The target is a [ribosomal protein bS18]-alanine N-acetyltransferase from Sporichthyaceae, with the sequence: MELRPVRWWDIEELTGIEAVLFGVDAWTAETFWGELAGIPATRWYRAAVEGEEIVGYVGLAAIEGTGDVQTIAVRHDHQGTGLGGVLLGELLTQAQNAGCSEVLLEVRADNTAAIALYRRRDFVQIAERPQYYQDGVAALIMRREMSG

The starting design is a 71-residue minibinder: SLFETFLAVPKLFMKKAKEYEDDPRLQEAVRVMILNYFEQAEEGNDDMTLEEMKEMMTAVLKEHGLEDIVQ

Here is the predicted structure of the unmutated complex.
């Protein structure tokens, strides 16, 4: 398994994974293309690859000392293997390298596995947005303080 | 849609473009193509043809020294 930069020719595969994992909340191809326009100035994207297949991906926006986890995803057949933690760790390393003082993310309140992962990596819930997702689930806003 | 027209053109170049995946000229050319697309979308230019989109992207590739990709 290898981590490499996301390229525009990956976007079709990414949208396929997005649709399976996130349904109506899935990012569109146009959203991914827009993110690529920010590389390397404000965006950093990596794919986890086994052979020719993308099995996970992660994207950071880093602007004026604030990092945002734009997306982090692991294909169903690779969930529960520690890959989510690997991807988050790589993103946090990049946020440190980019000089971020904090990293923020949004997560479904019912995604207990993701929330547990984030808490183990020192993210703390700082807010909640009720009925944020289309099915009425709240979003938790979580923040990690980055050490200088 | 304008986005569907946009999408069709990179697929034509994909195989050759992969030969340049580590070339910073390709990353910059792609950034310019994306920014041009969003400018057209903001201006409401929904009637750009596939040929017009291909001409725009080809010009960007040539400006960045990547004319081999458009072969």
């Amino acid at each position: 398994m290898e981590l490499r930069p996301v390229r525009w020719w990956d976007i079709e595969e990414l949208t396929g994974i997005e649709a399976v994992l996130f349904g109506v909340d899935a990012w569109t191809a146009e959203t991914f293309w827009g993110e690529l326009a920010g590389i390397p100035a404000t965006r950093w994207y990596r794919a986890a690859v086994e052979g020719e297949e993308i099995v996970g991906y992660v994207g950071l926006a880093a602007i004026e000392g604030t990092g945002d986890v734009q997306t982090i995803a692991v294909r169903h057949d690779h969930q529960g293997t520690g890959l989510g933690g690997v991807l988050l760790g790589e993103l946090l390393t990049q946020a440190q390298n980019a000089g971020c003082s904090e990293v923020l993310l949004e997560v479904r309140a019912d995604n207990t596995a993701a929330i547990a992962l984030y808490r183990r990596r020192d993210f703390v819930q700082i807010a909640e947005r009720p009925q944020y997702y289309q099915d009425g689930v709240a979003a938790l806003i979580m923040r990690r303080e980055m050490s200088g | 849609s304008l986005f569907e027209t946009f999408l069709a053109v990179p697929k034509l170049f994909m195989k050759k473009a992969k030969e340049y995946e580590d070339d910073p000229r390709l990353q910059e050319a792609v950034r310019v193509m994306i920014l041009n697309y969003f400018e057209q979308a903001e201006e409401g230019n929904d009637d750009m043809t596939l040929e017009e989109m291909k001409e725009m992207m080809t010009a960007v590739l040539k400006e960045h020294g990547l004319e081999d990709i458009v072969q």

The site centers on the target's helical residues W8, W9, A29, E30, W33, G34, L36 and A37, bordered by R7, I39 and P40 in loops. Its tryptophans offer broad aromatic surfaces, while R7 and E30 offer opposite charges. All structures and binding outcomes here come from computation, not experiment.

In the starting design, the binder's first helix lies along the tryptophans: F3, F6, L7 and P10 meet target W33, P10 and M14 meet W8, and M14 and K18 meet W9. In the following loop, binder E21 and D22 engage target R7. The second helix runs from Q27, by target I39, to Y37 and F38, by target E30.

Each variant is built on the working design, the best so far, and compared with it. Substitutions always refer to the binder.

## Variant 1: E21I

The verdict on E21I is reduced predicted binding. In the binder's loop, E21 makes a backbone hydrogen bond to target R7 and rests against target W9. Isoleucine touches both residues but loses the hydrogen bond. A branched, purely hydrophobic side chain may be a poor neighbor for the charged arginine. The starting sequence remains the working design.

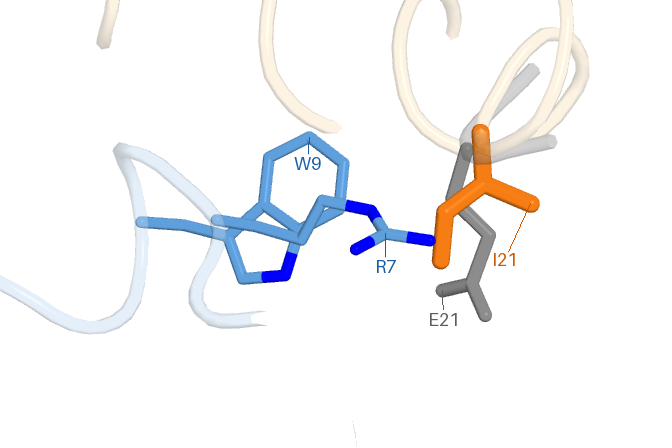
E21I beside target R7 and W9, with the old side chain in gray, the new one in orange and the target's residues in blue. Here and below, any dashes link polar atoms that lie close in one sampled model; the discussion ignores those that don't recur across predictions.

## Variant 2: E21F

The E21F variant is one to drop, as it is predicted to bind much worse. Phenylalanine keeps the backbone hydrogen bond to target R7 and lies against both R7 and W9, so the contacts alone do not explain the decline. Preserving that bond is evidently not enough. Together with E21I, this suggests that the loop position dislikes bulky hydrophobic groups.

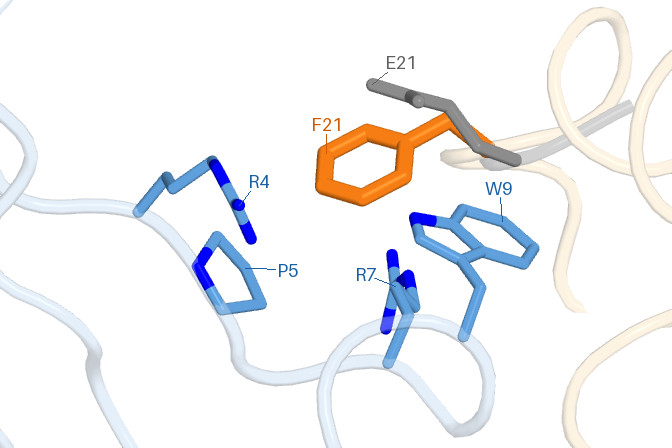
E21F with target R4, P5, R7 and W9.

## Variant 3: A17G

Set against the working design, A17G is predicted to bind more weakly. Binder A17, in the first helix, only grazes target W8 and W9, and glycine retains just a faint touch on W9. The change removes a methyl group and makes the backbone more flexible, so the cost may come from a less stable helix as well as lost contact. Alanine stays.

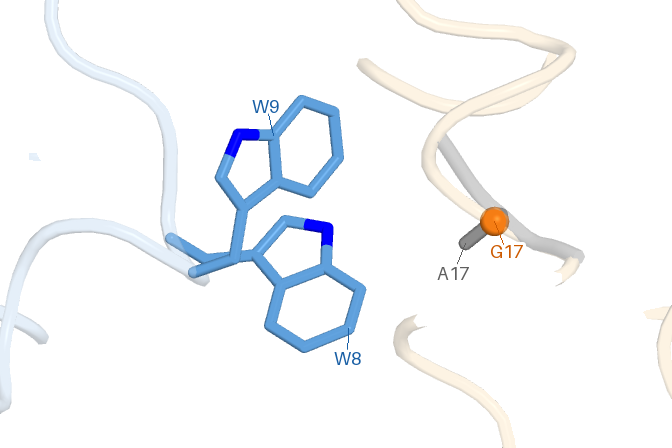
A17G next to target W8 and W9.

## Variant 4: A41K

In a word, the prediction for A41K is better. Alanine at this position in the binder's second helix has no consistent contact with the target. Lysine is long enough to reach target E30 and forms a salt bridge with it. The likely benefit is a complementary charge at the edge of the interface, added without giving up an existing contact. A41K enters the working design.

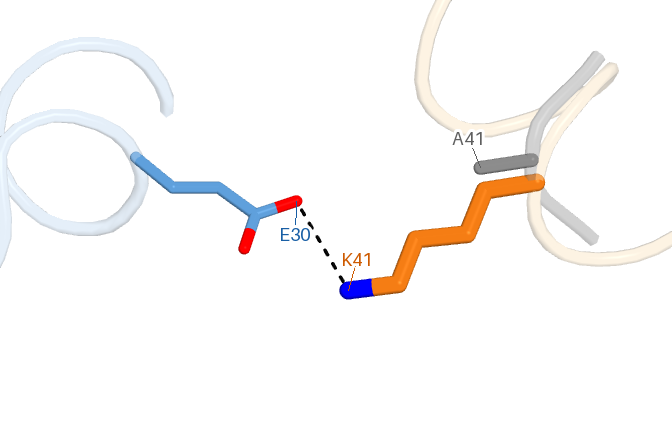
A41K and target E30.

## Variant 5: A17F

The A17F substitution severely compromises predicted affinity. In the current working design, binder A17 sits against target W8, and phenylalanine does too. The damage appears elsewhere: binder P10 loses target W33, M14 loses W9, and Q27 loses its hydrogen bond to the backbone of target I39.

Losses across both helices suggest that the large ring wedges the binder out of position. With glycine also unfavorable, alanine seems well sized for this space and is retained.

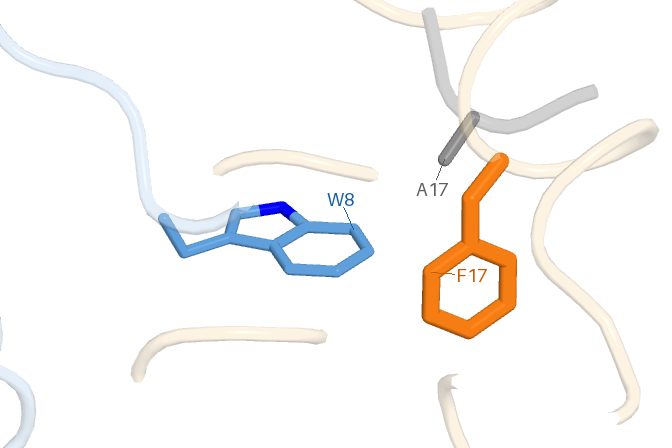
A17F against target W8.

## Variant 6: M14E

For M14E, the computed verdict is improved binding. Methionine in the first helix contacts target W8 and W9, whereas glutamate contacts only W9. Meanwhile, binder L26 settles against W8, and Q27 gains a hydrogen bond to the backbone of target L36.

Glutamate forms no salt bridge of its own, so the gain may be indirect: withdrawing methionine from W8 could let the second helix sit more closely. M14E joins A41K in the working design.

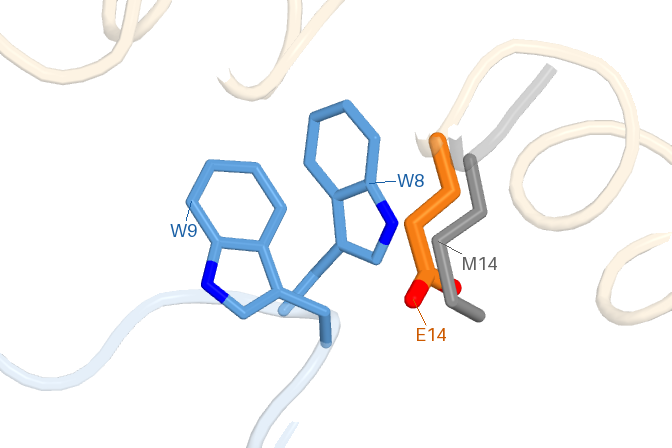
M14E beside target W8 and W9.

## Variant 7: K41Y

K41Y is a variant to set aside, with weaker predicted binding. The lysine's salt bridge to target E30 disappears, and tyrosine finds no lasting contact in its place. Binder Y37 and F38 also stop packing against E30. Since neither alanine nor tyrosine engages the target from here, lysine's combination of reach and positive charge is probably what matters. K41 stays.

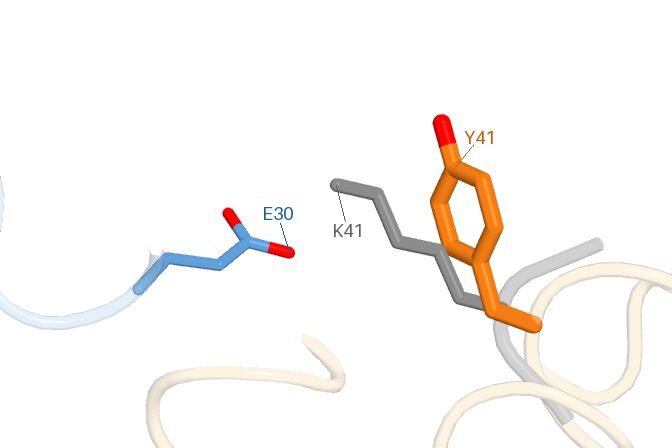
K41Y near target E30.

## Variant 8: F38Y

Compared with the working design, F38Y is expected to bind about the same. Phenylalanine in the second helix lies against target E30 and G34. Tyrosine keeps the contact with G34, whose lack of a side chain leaves room for a ring, but gives up E30. Its hydroxyl adds no hydrogen bond to the target. Either ring appears acceptable, and F38 is kept.

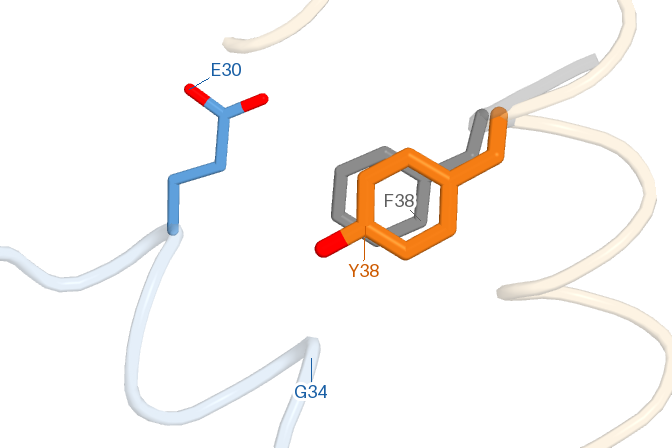
F38Y with target E30 and G34.

## Variant 9: E21T

One word covers the prediction for E21T: neutral. Threonine preserves the loop's backbone hydrogen bond to target R7 and the contact with W9, and it also leans on R7.

A negative charge therefore seems unnecessary here. Threonine is branched like isoleucine, but smaller and polar, which points to hydrophobic bulk as the earlier problem, although those variants were built on the starting sequence. The working design keeps E21.

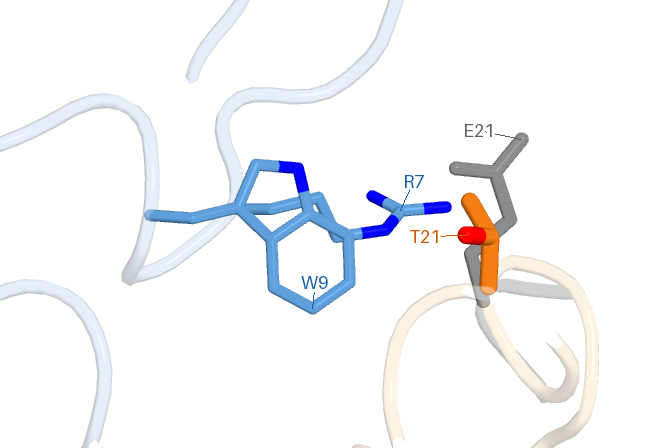
E21T beside target R7 and W9.

## Variant 10: K18M

The K18M substitution leaves predicted affinity essentially intact. Lysine, late in the first helix, rests on target W9, and methionine does the same. Both have long, flexible, unbranched side chains, so the useful part of lysine is probably its hydrocarbon stem more than its charge. With nothing gained, K18 remains.

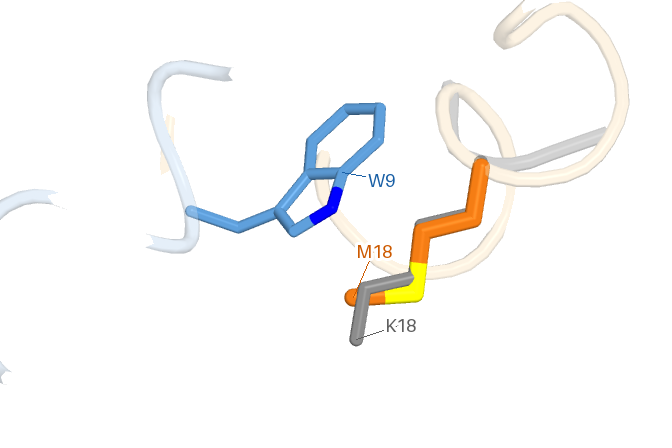
K18M against target W9.

## Variant 11: K11R+V30R

The verdict on K11R+V30R is sharply reduced binding in the model. At binder position 11, arginine only brushes target E12, just as lysine does. In the second helix, V30 sits against target W8, and its replacement reaches both W8 and L36. Binder Q27 loses its hydrogen bonds to the backbone of target L36 and I39, along with its packing against I39.

A long, charged residue in valine's compact hydrophobic space could displace Q27, but the substitutions are not tested separately, so the blame cannot be assigned. Neither is carried forward.

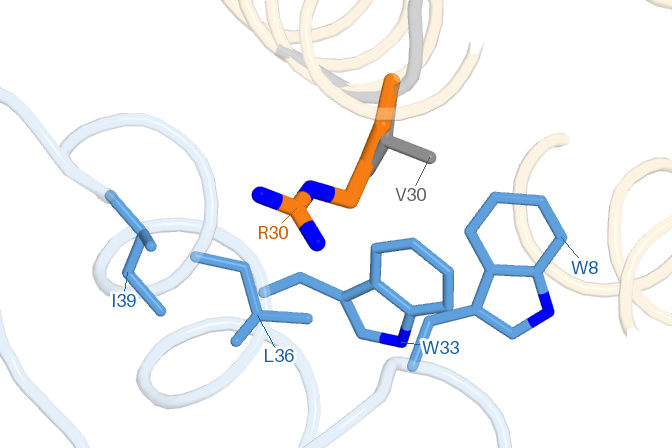
V30R among target W8, W33, L36 and I39.

## Variant 12: L26F+I34K

The L26F+I34K variant is discarded, with far worse predicted binding. Both positions lie in the second helix, where L26 contacts target W8 and I34 nestles among target W33, L36 and A37. The variant yields no reliable binding arrangement, so its new contacts cannot be described.

Burying lysine in a hydrophobic patch would be costly, and phenylalanine might crowd W8. Either or both could be responsible.

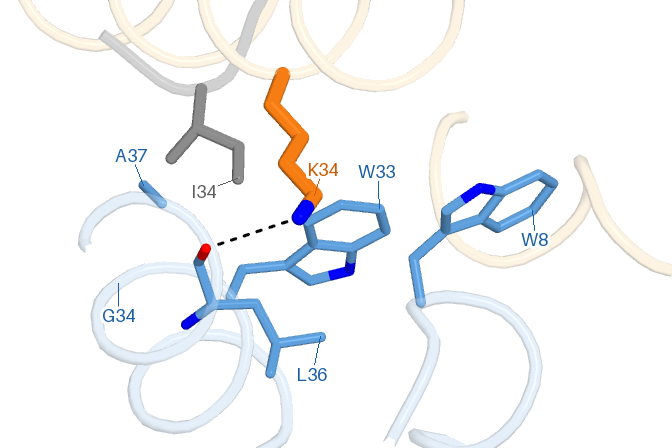
I34K with target W8, W33, G34, L36 and A37.

## Variant 13: Q27N

Next to the working design, Q27N is the weaker predicted binder. Glutamine in the second helix hydrogen bonds to the backbone of target L36 and I39 and lies against I39. Asparagine has the same amide on a side chain one carbon shorter, and it makes no stable contact with the target. The chemistry is conserved, but the reach apparently falls short. Q27 stays.

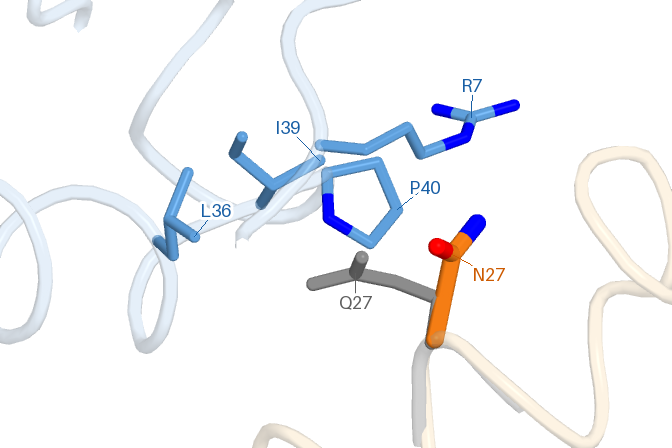
Q27N near target R7, L36, I39 and P40.

## Variant 14: K18V

Summed up in a word, the computed result for K18V is worse. Valine still touches target W9, as lysine does, so there is no lost partner to explain the result. Since methionine is tolerated, the missing charge is an unlikely cause. Short, branched valine may cover the tryptophan less well, and it is also less favorable in a helix. K18 is retained.

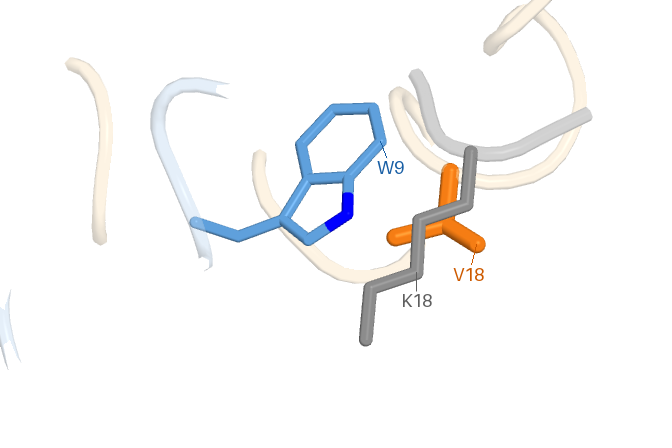
K18V against target W9.

## Variant 15: L7E+P10M

The L7E+P10M pair boosts predicted affinity. Both substitutions lie in the first helix. Binder L7 simply rests on target W33, whereas glutamate keeps that contact and adds a hydrogen bond, plausibly to the indole NH. Methionine at position 10 retains proline's contacts with target W8 and W33 and adds a backbone hydrogen bond to W8. Replacing proline also restores a backbone NH, which may regularize the helix.

Binder Q27 loses its hydrogen bond to the backbone of target L36, but the balance is favorable. Neither substitution is tested alone, so the credit belongs to the pair, and both enter the working design.

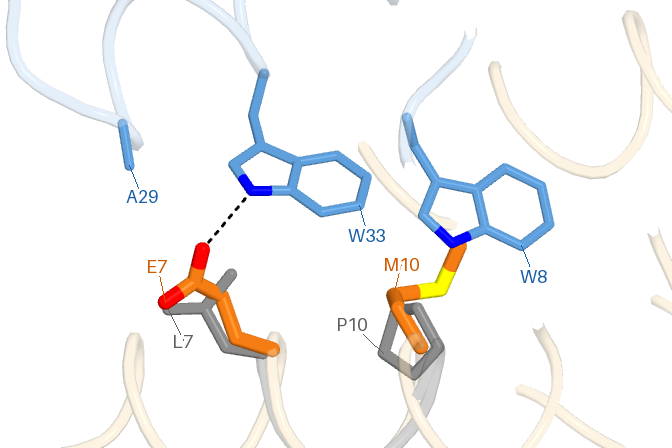
L7E+P10M with target W8, A29 and W33.

## Variant 16: D22Y+Q27F

The computed verdict on D22Y+Q27F is reduced binding. In the binder's loop, D22 forms a salt bridge with target R7, which tyrosine only skims. At position 27, phenylalanine lies against target R7 and I39 but cannot reproduce glutamine's hydrogen bond to the I39 backbone. The added aromatic surface apparently does not repay the lost polar interactions, though each substitution's share is unknown. D22 and Q27 both stay.

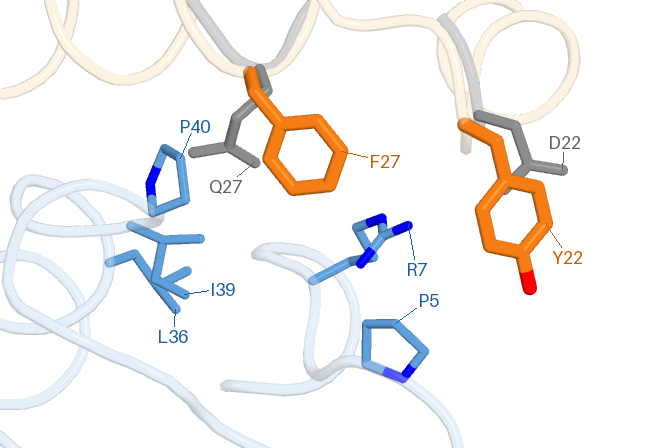
D22Y+Q27F with target P5, R7, L36, I39 and P40.

## The final design

The best design overall is L7E+P10M+M14E+A41K. It is predicted to bind far better than the starting design, with a confidently modelled interface.

Its sequence is: SLFETFEAVMKLFEKKAKEYEDDPRLQEAVRVMILNYFEQKEEGNDDMTLEEMKEMMTAVLKEHGLEDIVQ

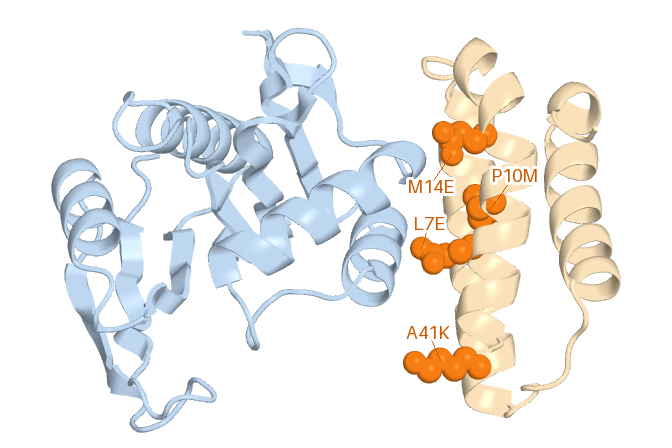
The whole final complex, with the target in pale blue, the binder in pale orange and the side chains that differ from the start as orange spheres.

## What this target wants

The predictions favor a closely fitted, largely hydrophobic cover over the target's tryptophans. Binder F3, F6, M10 and I34 surround target W33, while M10, A17, L26 and V30 meet W8. Position 17 favors alanine over both glycine and a large ring. Against target W9, position 18 favors a long, unbranched side chain such as lysine or methionine, and position 14 does better with glutamate than methionine. Glutamate at 7 and methionine at 10 are favored as a pair.

Around this core, the predictions favor polar groups with enough reach: lysine at 41 for target E30 and glutamine at 27 for the backbone of target I39. Binder D22 pairs with target R7 and Y37 hydrogen bonds to target E30, though neither is varied alone. Position 21 accepts glutamate or threonine, and position 38 accepts phenylalanine or tyrosine.

The predictions argue against bulky hydrophobic residues at 21, shorter side chains such as valine at 18 or asparagine at 27, and trading salt bridges or hydrogen bonds for aromatic rings. Positive charges at the hydrophobic positions 30 and 34 also look risky, although that evidence comes only from paired substitutions.